Researcher: The target is a flavodoxin-like domain-containing protein from an Acidobacteriota bacterium.

Target sequence: MTHTQPIVLITFYSRCGSTEKLALAAAVGAVQGRALIRLRRLPDVEEFSGCKETLDRMHREYVAPREADILGADALVLAAPVGFSTSSPEWSGYFNLLTKLRSEGKLDRKVGAVVDCGDESTLVSFSTAIDKLGLVAVSHERDATAQGRTVAAAARALKQATGG

Starting minibinder: SFLEDAMNYYELNKDVFLNGNADDHTRLQFIRVLKAMAELPGLKKVQKKLDELLELAEDIETNEEELEKALKRVLEGAEEDEAEQ

Backbone model:
Amino acid sequence: MTHTQPIVLITFYSRCGSTEKLALAAAVGAVQGRALIRLRRLPDVEEFSGCKETLDRMHREYVAPREADILGADALVLAAPVGFSTSSPEWSGYFNLLTKLRSEGKLDRKVGAVVDCGDESTLVSFSTAIDKLGLVAVSHERDATAQGRTVAAAARALKQATGG
Amino acid sequence: SFLEDAMNYYELNKDVFLNGNADDHTRLQFIRVLKAMAELPGLKKVQKKLDELLELAEDIETNEEELEKALKRVLEGAEEDEAEQ
């Protein structure tokens, strides 16, 4: 049975909750666009001593993205904190997996988008990676919720164009 | 509207609560998204009820049926609040 609603995978890294809030705002936008949502948090790698209560909560509430999450998604959305890049330790493993899946032809016909954290270098780094992965880019939105709506609409349109 | 979006989101994901195999992080994420949705229109009463639902969902003794009943009451109460706007 073919799934009629697009599935939007939102992968984020967050230490103190600010990026989590942006990822949730994007999820709200995707829900407004009638998409199914998968939220996944990348594990900590580099030492960080702050925000213990928030980190402990996120450790309880989120899991890392799995290959199956990526394969089942119609859109891959990325939310990174200010100052991160695709080569940052927390992100590099995820992009290695995405690059592998692309080489296997398994990222075809998926939308890609970045949630704007307000840092241009972060936005450029992740947007460049979306292009290199061959994902279908969407119009940039400064508002995370608007970005989620745009992603859901694009994923739906792409899914319908390829026979659903 | 919040109610339309929330009901649609619930209907698309209610198997999380009904199938018995959904893990705790999936349920907590679901409630977190609903709370974020309530923040946009400023539905303070709904947000408070969702905070209470998060506490209930974190209680190891709470079963899935209790969570679903509590969630339905939040959504039914949101219908009343939204109609007043």
């Amino acid at each position: 049975m073919t799934h009629t609603q697009p599935i939007v995978l939102i992968t984020f890294y967050s230490r103190c909750g600010s990026t989590e809030k942006l990822a949730l705002a994007a999820a709200v936008g995707a829900v407004q666009g009638r998409a199914l949502i998968r939220l996944r948090r990348l594990p900590d790698v580099e030492e960080f001593s702050g925000c213990k209560e928030t980190l402990d909560r996120m450790h309880r509430e989120y899991v890392a993205p799995r290959e199956a999450d990526i394969l089942g998604a119609d859109a891959l959305v990325l939310a990174a904190p200010v100052g991160f890049s695709t080569s940052s330790p927390e992100w590099s493993g995820y992009f290695n997996l995405l690059t592998k899946l692309r080489s296997e032809g398994k990222l075809d016909r998926k939308v890609g988008a970045v949630v704007d954290c307000g840092d241009e270098s972060t936005l450029v780094s992740f947007s460049t990676a979306i292009d290199k992965l061959g994902l279908v880019a969407v119009s940039h939105e400064r508002d995370a919720t608007a970005q989620g709506r745009t992603v859901a609409a694009a994923a739906r349109a792409l899914k319908q164009a390829t026979g659903g | 509207s919040f109610l339309e979006d929330a009901m649609n989101y619930y209907e698309l994901n209610k198997d999380v609560f009904l199938n018995g195999n959904a893990d705790d992080h999936t349920r907590l994420q679901f409630i977190r998204v609903l709370k974020a949705m309530a923040e946009l229109p400023g539905l303070k009463k709904v947000q408070k009820k969702l905070d209470e639902l998060l506490e209930l969902a974190e209680d190891i003794e709470t079963n899935e049926e209790e969570l679903e009943k509590a969630l339905k009451r939040v959504l039914e109460g949101a219908e009343e609040d939204e109609a007043e706007q």

Every structure here, and every gain, loss or tie, is computed rather than measured.

Is the N8D variant worth synthesizing if my goal is tighter binding?

Modeller: Probably not; predicted binding looks unchanged. Asn8, in the binder's first helix, rests against the target's Arg34. Aspartate turns that contact into a salt bridge, but the binder's Asp5 loses its own bridge to the same arginine. One charge pair seems simply to replace another, and the starting design remains the incumbent.

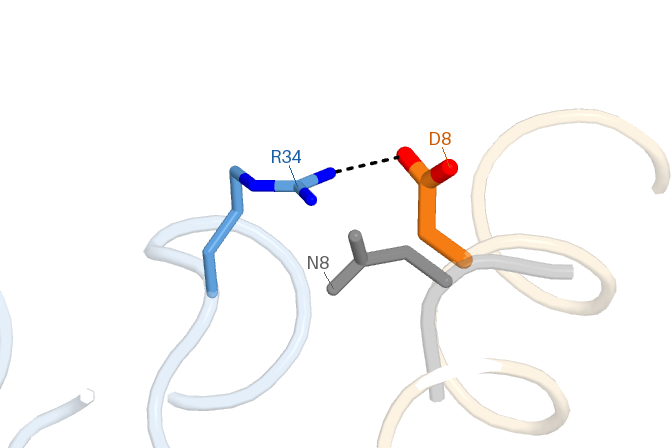
N8D beside the target's Arg34, with the old side chain in gray, the new one in orange and target residues in blue, as in all the close-ups. These views use one predicted model apiece and draw its polar contacts as dashes; the description keeps to bonds found in a majority of the models.

Researcher: How does N8Q fare compared with the incumbent?

Modeller: About equally, by prediction. Glutamine offers the same amide on a longer stem and lies against the target's Arg34 just as asparagine does. The extra reach finds no new partner, so Asn8 stays.

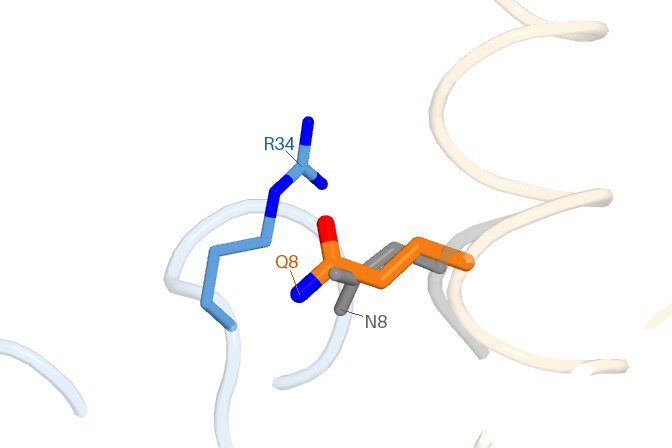
N8Q with the target's Arg34.

Researcher: How does A36Q change affinity for the target?

Modeller: It probably leaves it unchanged. Ala36, in the binder's second helix, only grazes Leu24 and Val28 on a target helix. Glutamine settles against both and reaches Ala25, while the binder's Glu39 gains a salt bridge to the target's Lys21. The added contacts bring no net benefit, perhaps because a polar amide is an indifferent match for this nonpolar patch.

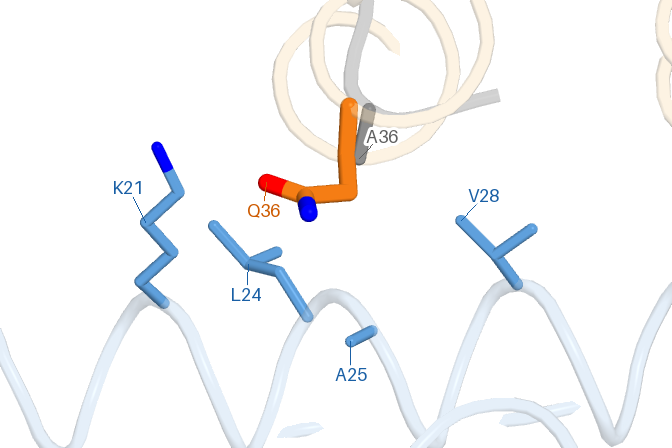
A36Q with the target's Lys21, Leu24, Ala25 and Val28.

Researcher: Weaker or stronger: the binder with A36V?

Modeller: Neither, in the predictions. Valine makes fuller contact than alanine with the target's Leu24 and Val28, and it matches their chemistry. Since it does no better than glutamine, polarity alone cannot explain the previous tie. Filling this space seems to matter little, and Ala36 is retained.

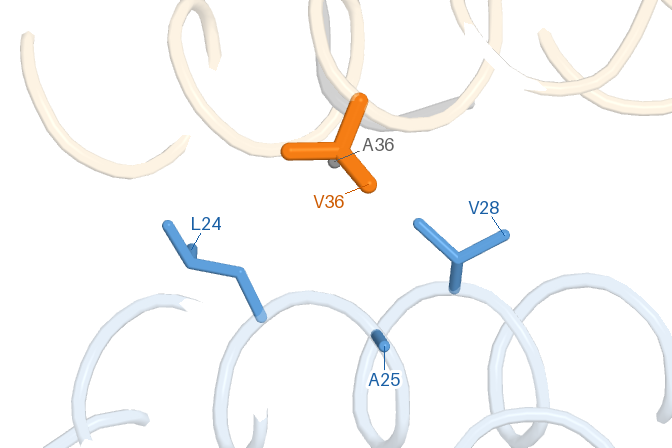
A36V with the target's Leu24, Ala25 and Val28.

Researcher: Does Y9I weaken the interaction between the binder and the target?

Modeller: Yes, the predicted interaction is much weaker. Both tyrosine and isoleucine at this first-helix position touch the target's Val31, but the surroundings shift. The binder's Asp5 and Asn8 lose the target's Arg34, and its Met37 loses Val31. New contacts, from binder Phe30 to target Ile37 and binder Val33 to target Val28, do not compensate. I infer that the broad aromatic ring helps seat the helices in a way that a shorter, branched side chain cannot.

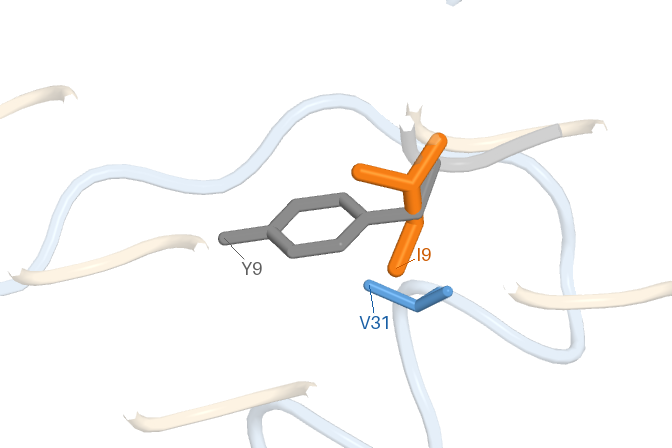
Y9I with the target's Val31.

Researcher: What happens to binding when the binder carries R32H?

Modeller: It probably deteriorates. Arg32, in the second helix, stretches along the target's Leu24 and Arg57 and forms a salt bridge with Glu61. Histidine still touches Glu61 and hydrogen-bonds to it, but gives up the bridge and the other contacts. Arginine's length and charge appear to be worth more than the cost of sitting near the positive Arg57.

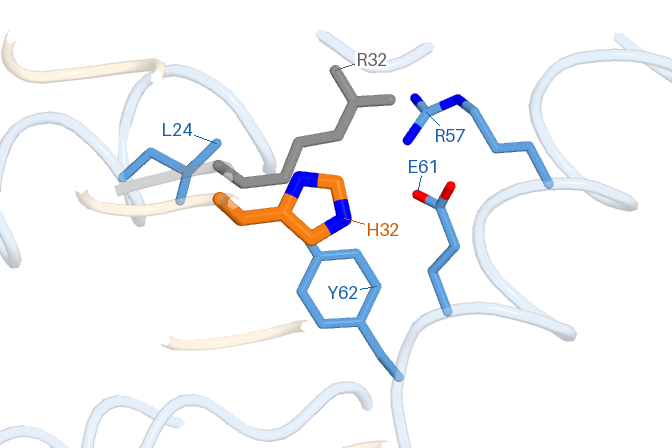
R32H with the target's Leu24, Arg57, Glu61 and Tyr62.

Researcher: Is Q29Y worth making for tighter binding?

Modeller: Yes, likely worth it; binding is predicted to improve. Gln29, in the second helix, contacts the target's Leu39 and Tyr62 and hydrogen-bonds to the backbone of Glu61. Tyrosine keeps Leu39 and Tyr62, adds Arg38, and hydrogen-bonds instead to the backbone of Ile37, in a target strand. The binder's first helix also gains contacts: Tyr9 with Ile37, Leu12 with Arg34, and Asn13 with Leu36. Its His25 lets go of the target's Val63. A ring that covers nonpolar surface while its hydroxyl reaches the strand plausibly explains the gain. This variant becomes the incumbent.

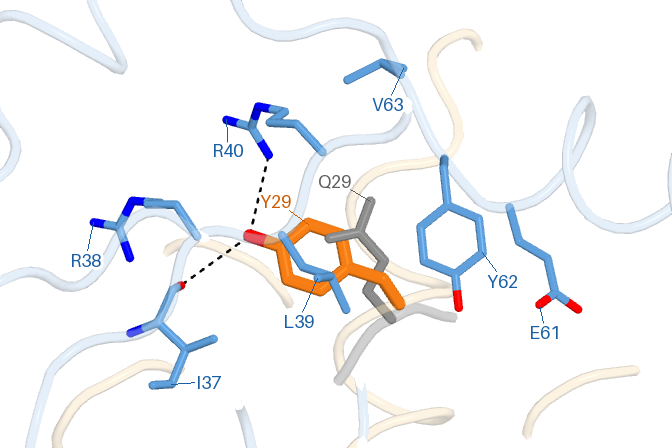
Q29Y with the target's Ile37, Arg38, Leu39, Glu61 and Tyr62.

Researcher: How does N13W compare with that incumbent?

Modeller: It is predicted to fare worse. Asn13, in the first helix, now sits against the target's Leu36 and hydrogen-bonds to the backbone of Ile37. Tryptophan loses that bond and, for all its size, only brushes Leu36. The binder's Val16 and His25 pick up contacts, but its Glu4 and Glu58 lose salt bridges to the target's Arg34 and Arg60, respectively. A compact polar group seems better suited to this exposed backbone.

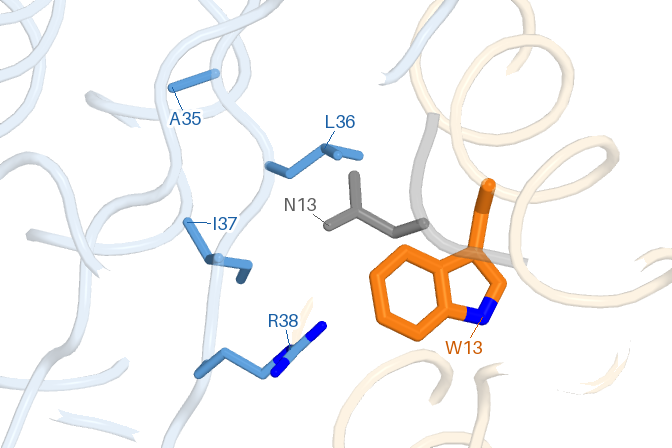
N13W with the target's Ala35, Leu36, Ile37 and Arg38.

Researcher: What does Y9R do to affinity?

Modeller: It probably lowers it sharply. Tyr9 lies against the target's Val31 and Ile37, but with arginine the binder has no reliable predicted placement, so I cannot describe new contacts. A charge would be poorly accommodated among those nonpolar residues. Together with the isoleucine result, this suggests the site needs the ring's shape as well as its nonpolar surface.

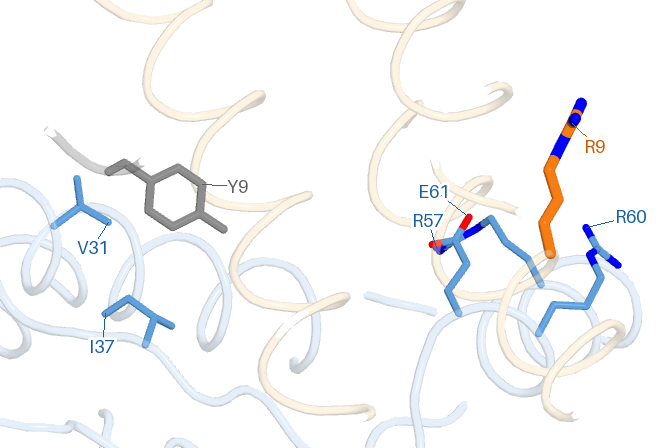
Y9R laid onto the earlier design's pose, with the target's Val31, Ile37, Arg57, Arg60 and Glu61.

Researcher: Is the binder weaker or stronger with L28F?

Modeller: Stronger, according to the predictions. Leu28, in the second helix, leans on the target's Glu61, and phenylalanine does the same. The binder's His25 regains the target's Val63, while its Tyr9 loses Ile37. Those exchanges do not clearly explain the gain, though a wider, flat face may cover the carbon stem of Glu61 better. The incumbent now carries L28F/Q29Y.

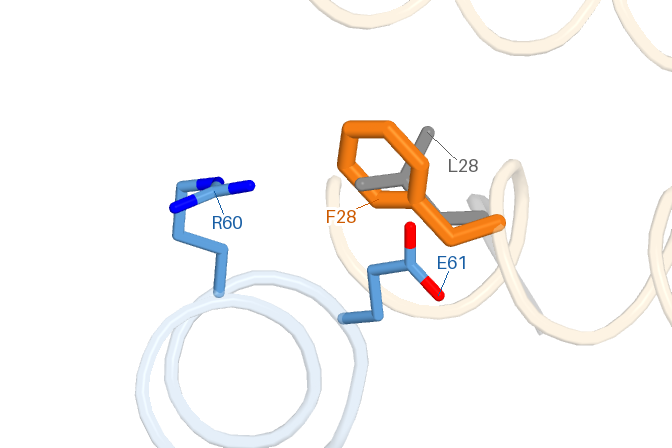
L28F with the target's Arg60 and Glu61.

Researcher: Does F28H weaken the interaction?

Modeller: Yes, it is expected to. Histidine still touches the target's Glu61, so the contacts alone do not account for the loss. Its ring is smaller and more polar, which suggests that nonpolar area matters here more than merely having a ring.

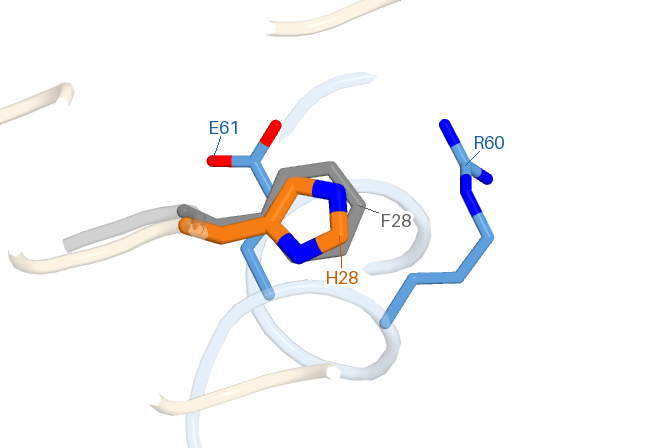
F28H with the target's Arg60 and Glu61.

Researcher: And what happens to binding with F28K?

Modeller: It probably deteriorates a great deal. A lysine beside the target's Glu61 might seem a natural charge pair, yet it only lies against that residue, as phenylalanine does, without forming a salt bridge. Across the side chains tried here, the large nonpolar ring does best and the charged chain worst. The cause could involve the binder's own packing as well as the interface. Phe28 stays.

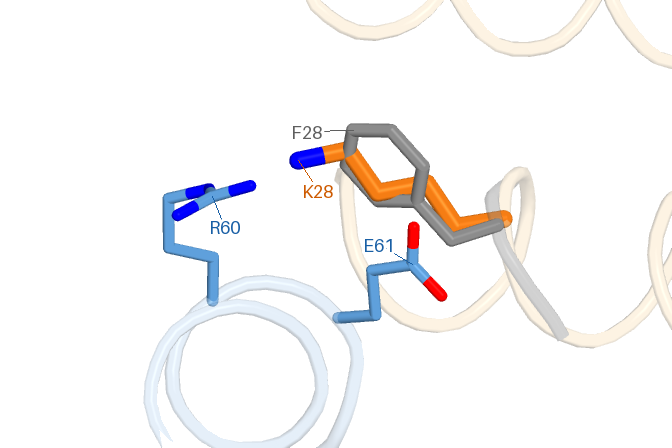
F28K with the target's Arg60 and Glu61.

Researcher: Would V33Y be worth synthesizing?

Modeller: No, it probably binds far worse. Val33, in the second helix, meets the target's small Ala27. With tyrosine, no trustworthy bound arrangement emerges. My inference is that the helices approach too closely here to admit a large ring, however useful aromatics are nearby.

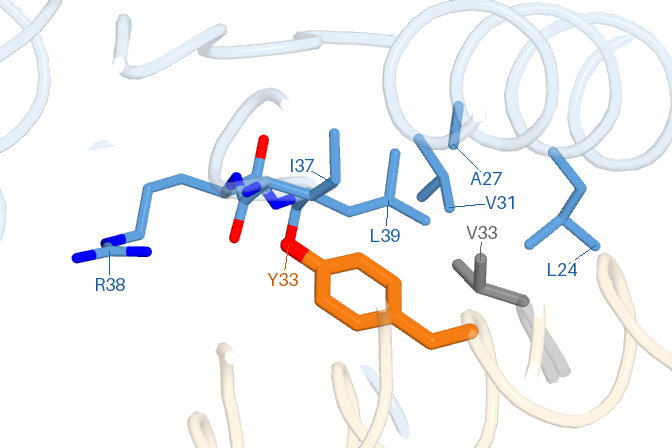
V33Y laid onto the earlier design's pose, with the target's Leu24, Ala27, Val31, Ile37, Arg38 and Leu39.

Researcher: How does L12V fare against the incumbent?

Modeller: The two are predicted to be about equal. Leu12, in the first helix, touches the target's Arg34 and Leu36. Valine keeps Leu36 and swaps Arg34 for Gln5, while the binder's Asn8 gains a hydrogen bond to Arg34. Either aliphatic side chain apparently serves, so leucine remains.

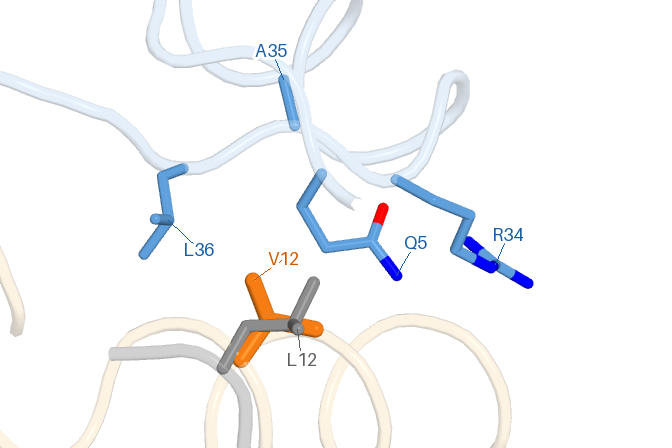
L12V with the target's Gln5, Arg34, Ala35 and Leu36.

Researcher: How does D23S affect affinity?

Modeller: It probably makes no difference. Asp23 sits in a binder loop, just within reach of the target's Val63 and Arg66, and serine only skims Val63. The aspartate has no salt bridge with Arg66, so removing its charge presumably costs little. The incumbent stands.

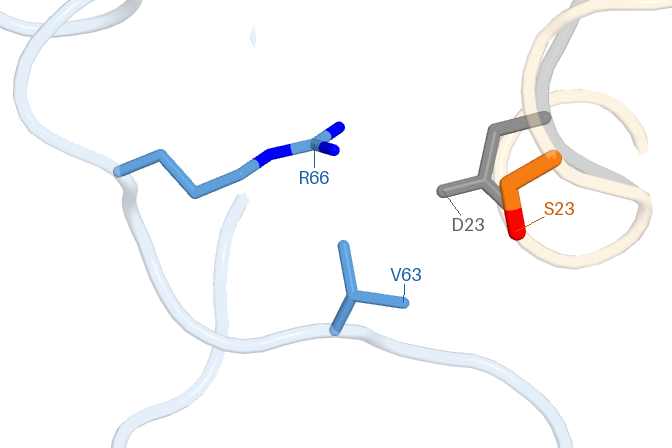
D23S with the target's Val63 and Arg66.

Researcher: Weaker or stronger with H25D?

Modeller: Neither, as modelled. His25, early in the second helix, hydrogen-bonds to the backbone of the target's Arg60 and contacts Glu61 and Val63. Aspartate keeps only Val63. That so much can go without a penalty suggests these contacts contribute little, though the mutation offers no reason to replace histidine.

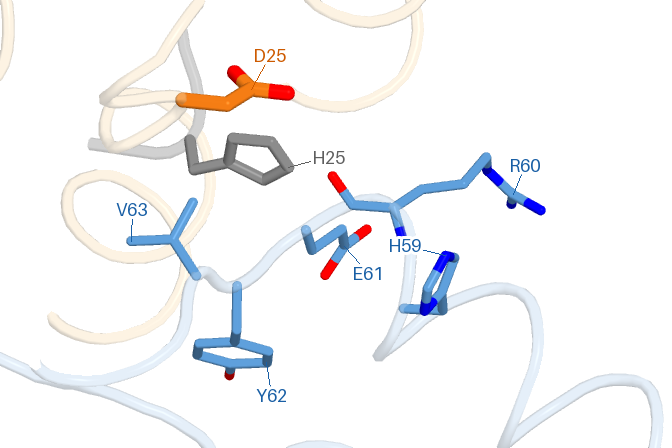
H25D with the target's Arg60, Glu61 and Val63.

Researcher: Does E58D weaken the interaction?

Modeller: No, the predicted interaction is essentially unaffected. Glu58, in the third helix, forms a salt bridge with the target's Arg60, which the shorter aspartate scarcely reaches. The bridge seems dispensable, perhaps because water competes for both charges. Glu58 is kept.

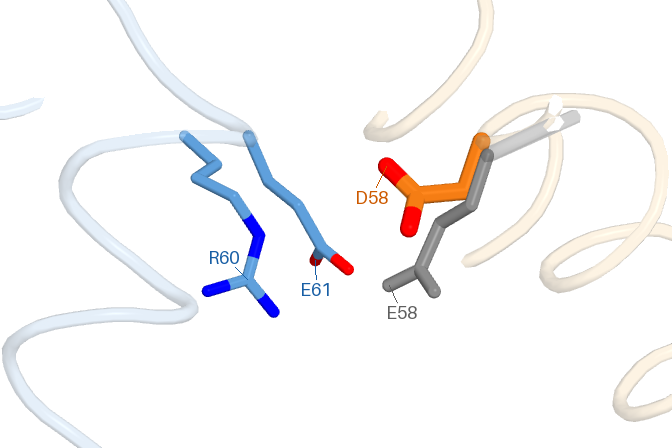
E58D with the target's Arg60 and Glu61.

Researcher: Which design is best overall?

Modeller: The L28F/Q29Y variant, which is predicted to bind far better than the starting design and has a confidently modelled interface.

Its sequence is: SFLEDAMNYYELNKDVFLNGNADDHTRFYFIRVLKAMAELPGLKKVQKKLDELLELAEDIETNEEELEKALKRVLEGAEEDEAEQ

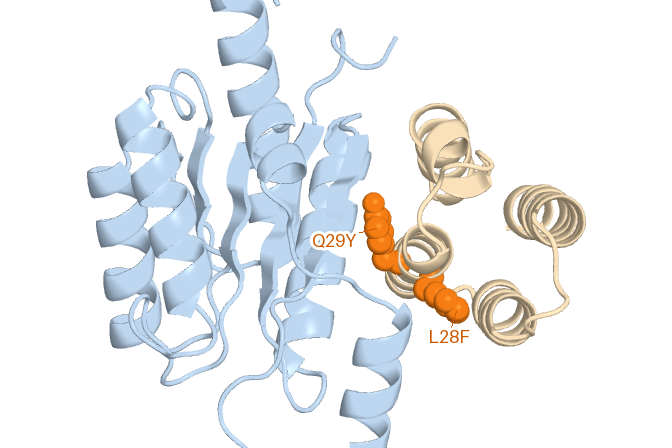
The whole final complex, with the target in pale blue, the binder in pale orange and the side chains that differ from the start as orange spheres.

Researcher: What does this target want from a binder?

Modeller: The predictions favor an interface carried by the first two helices, with aromatics in particular places. These are the binder's Tyr9 against the target's Val31, Phe28 over Glu61, and Tyr29 against Arg38, Leu39 and Tyr62 with a hydrogen bond to the Ile37 backbone. They also favor a compact polar residue at binder position 13 for that same backbone, a long positive side chain at 32 to pair with Glu61, and a modest nonpolar one at 33, facing Ala27.

Binder positions 8, 12, 23, 25, 36 and 58 tolerate the mutations tried, and adding or removing an outlying salt bridge makes little predicted difference. The changes to avoid are removing the ring at 9, placing polar or charged side chains at 28, trading Arg32 for a shorter residue such as histidine, and putting bulky rings at 13 or 33.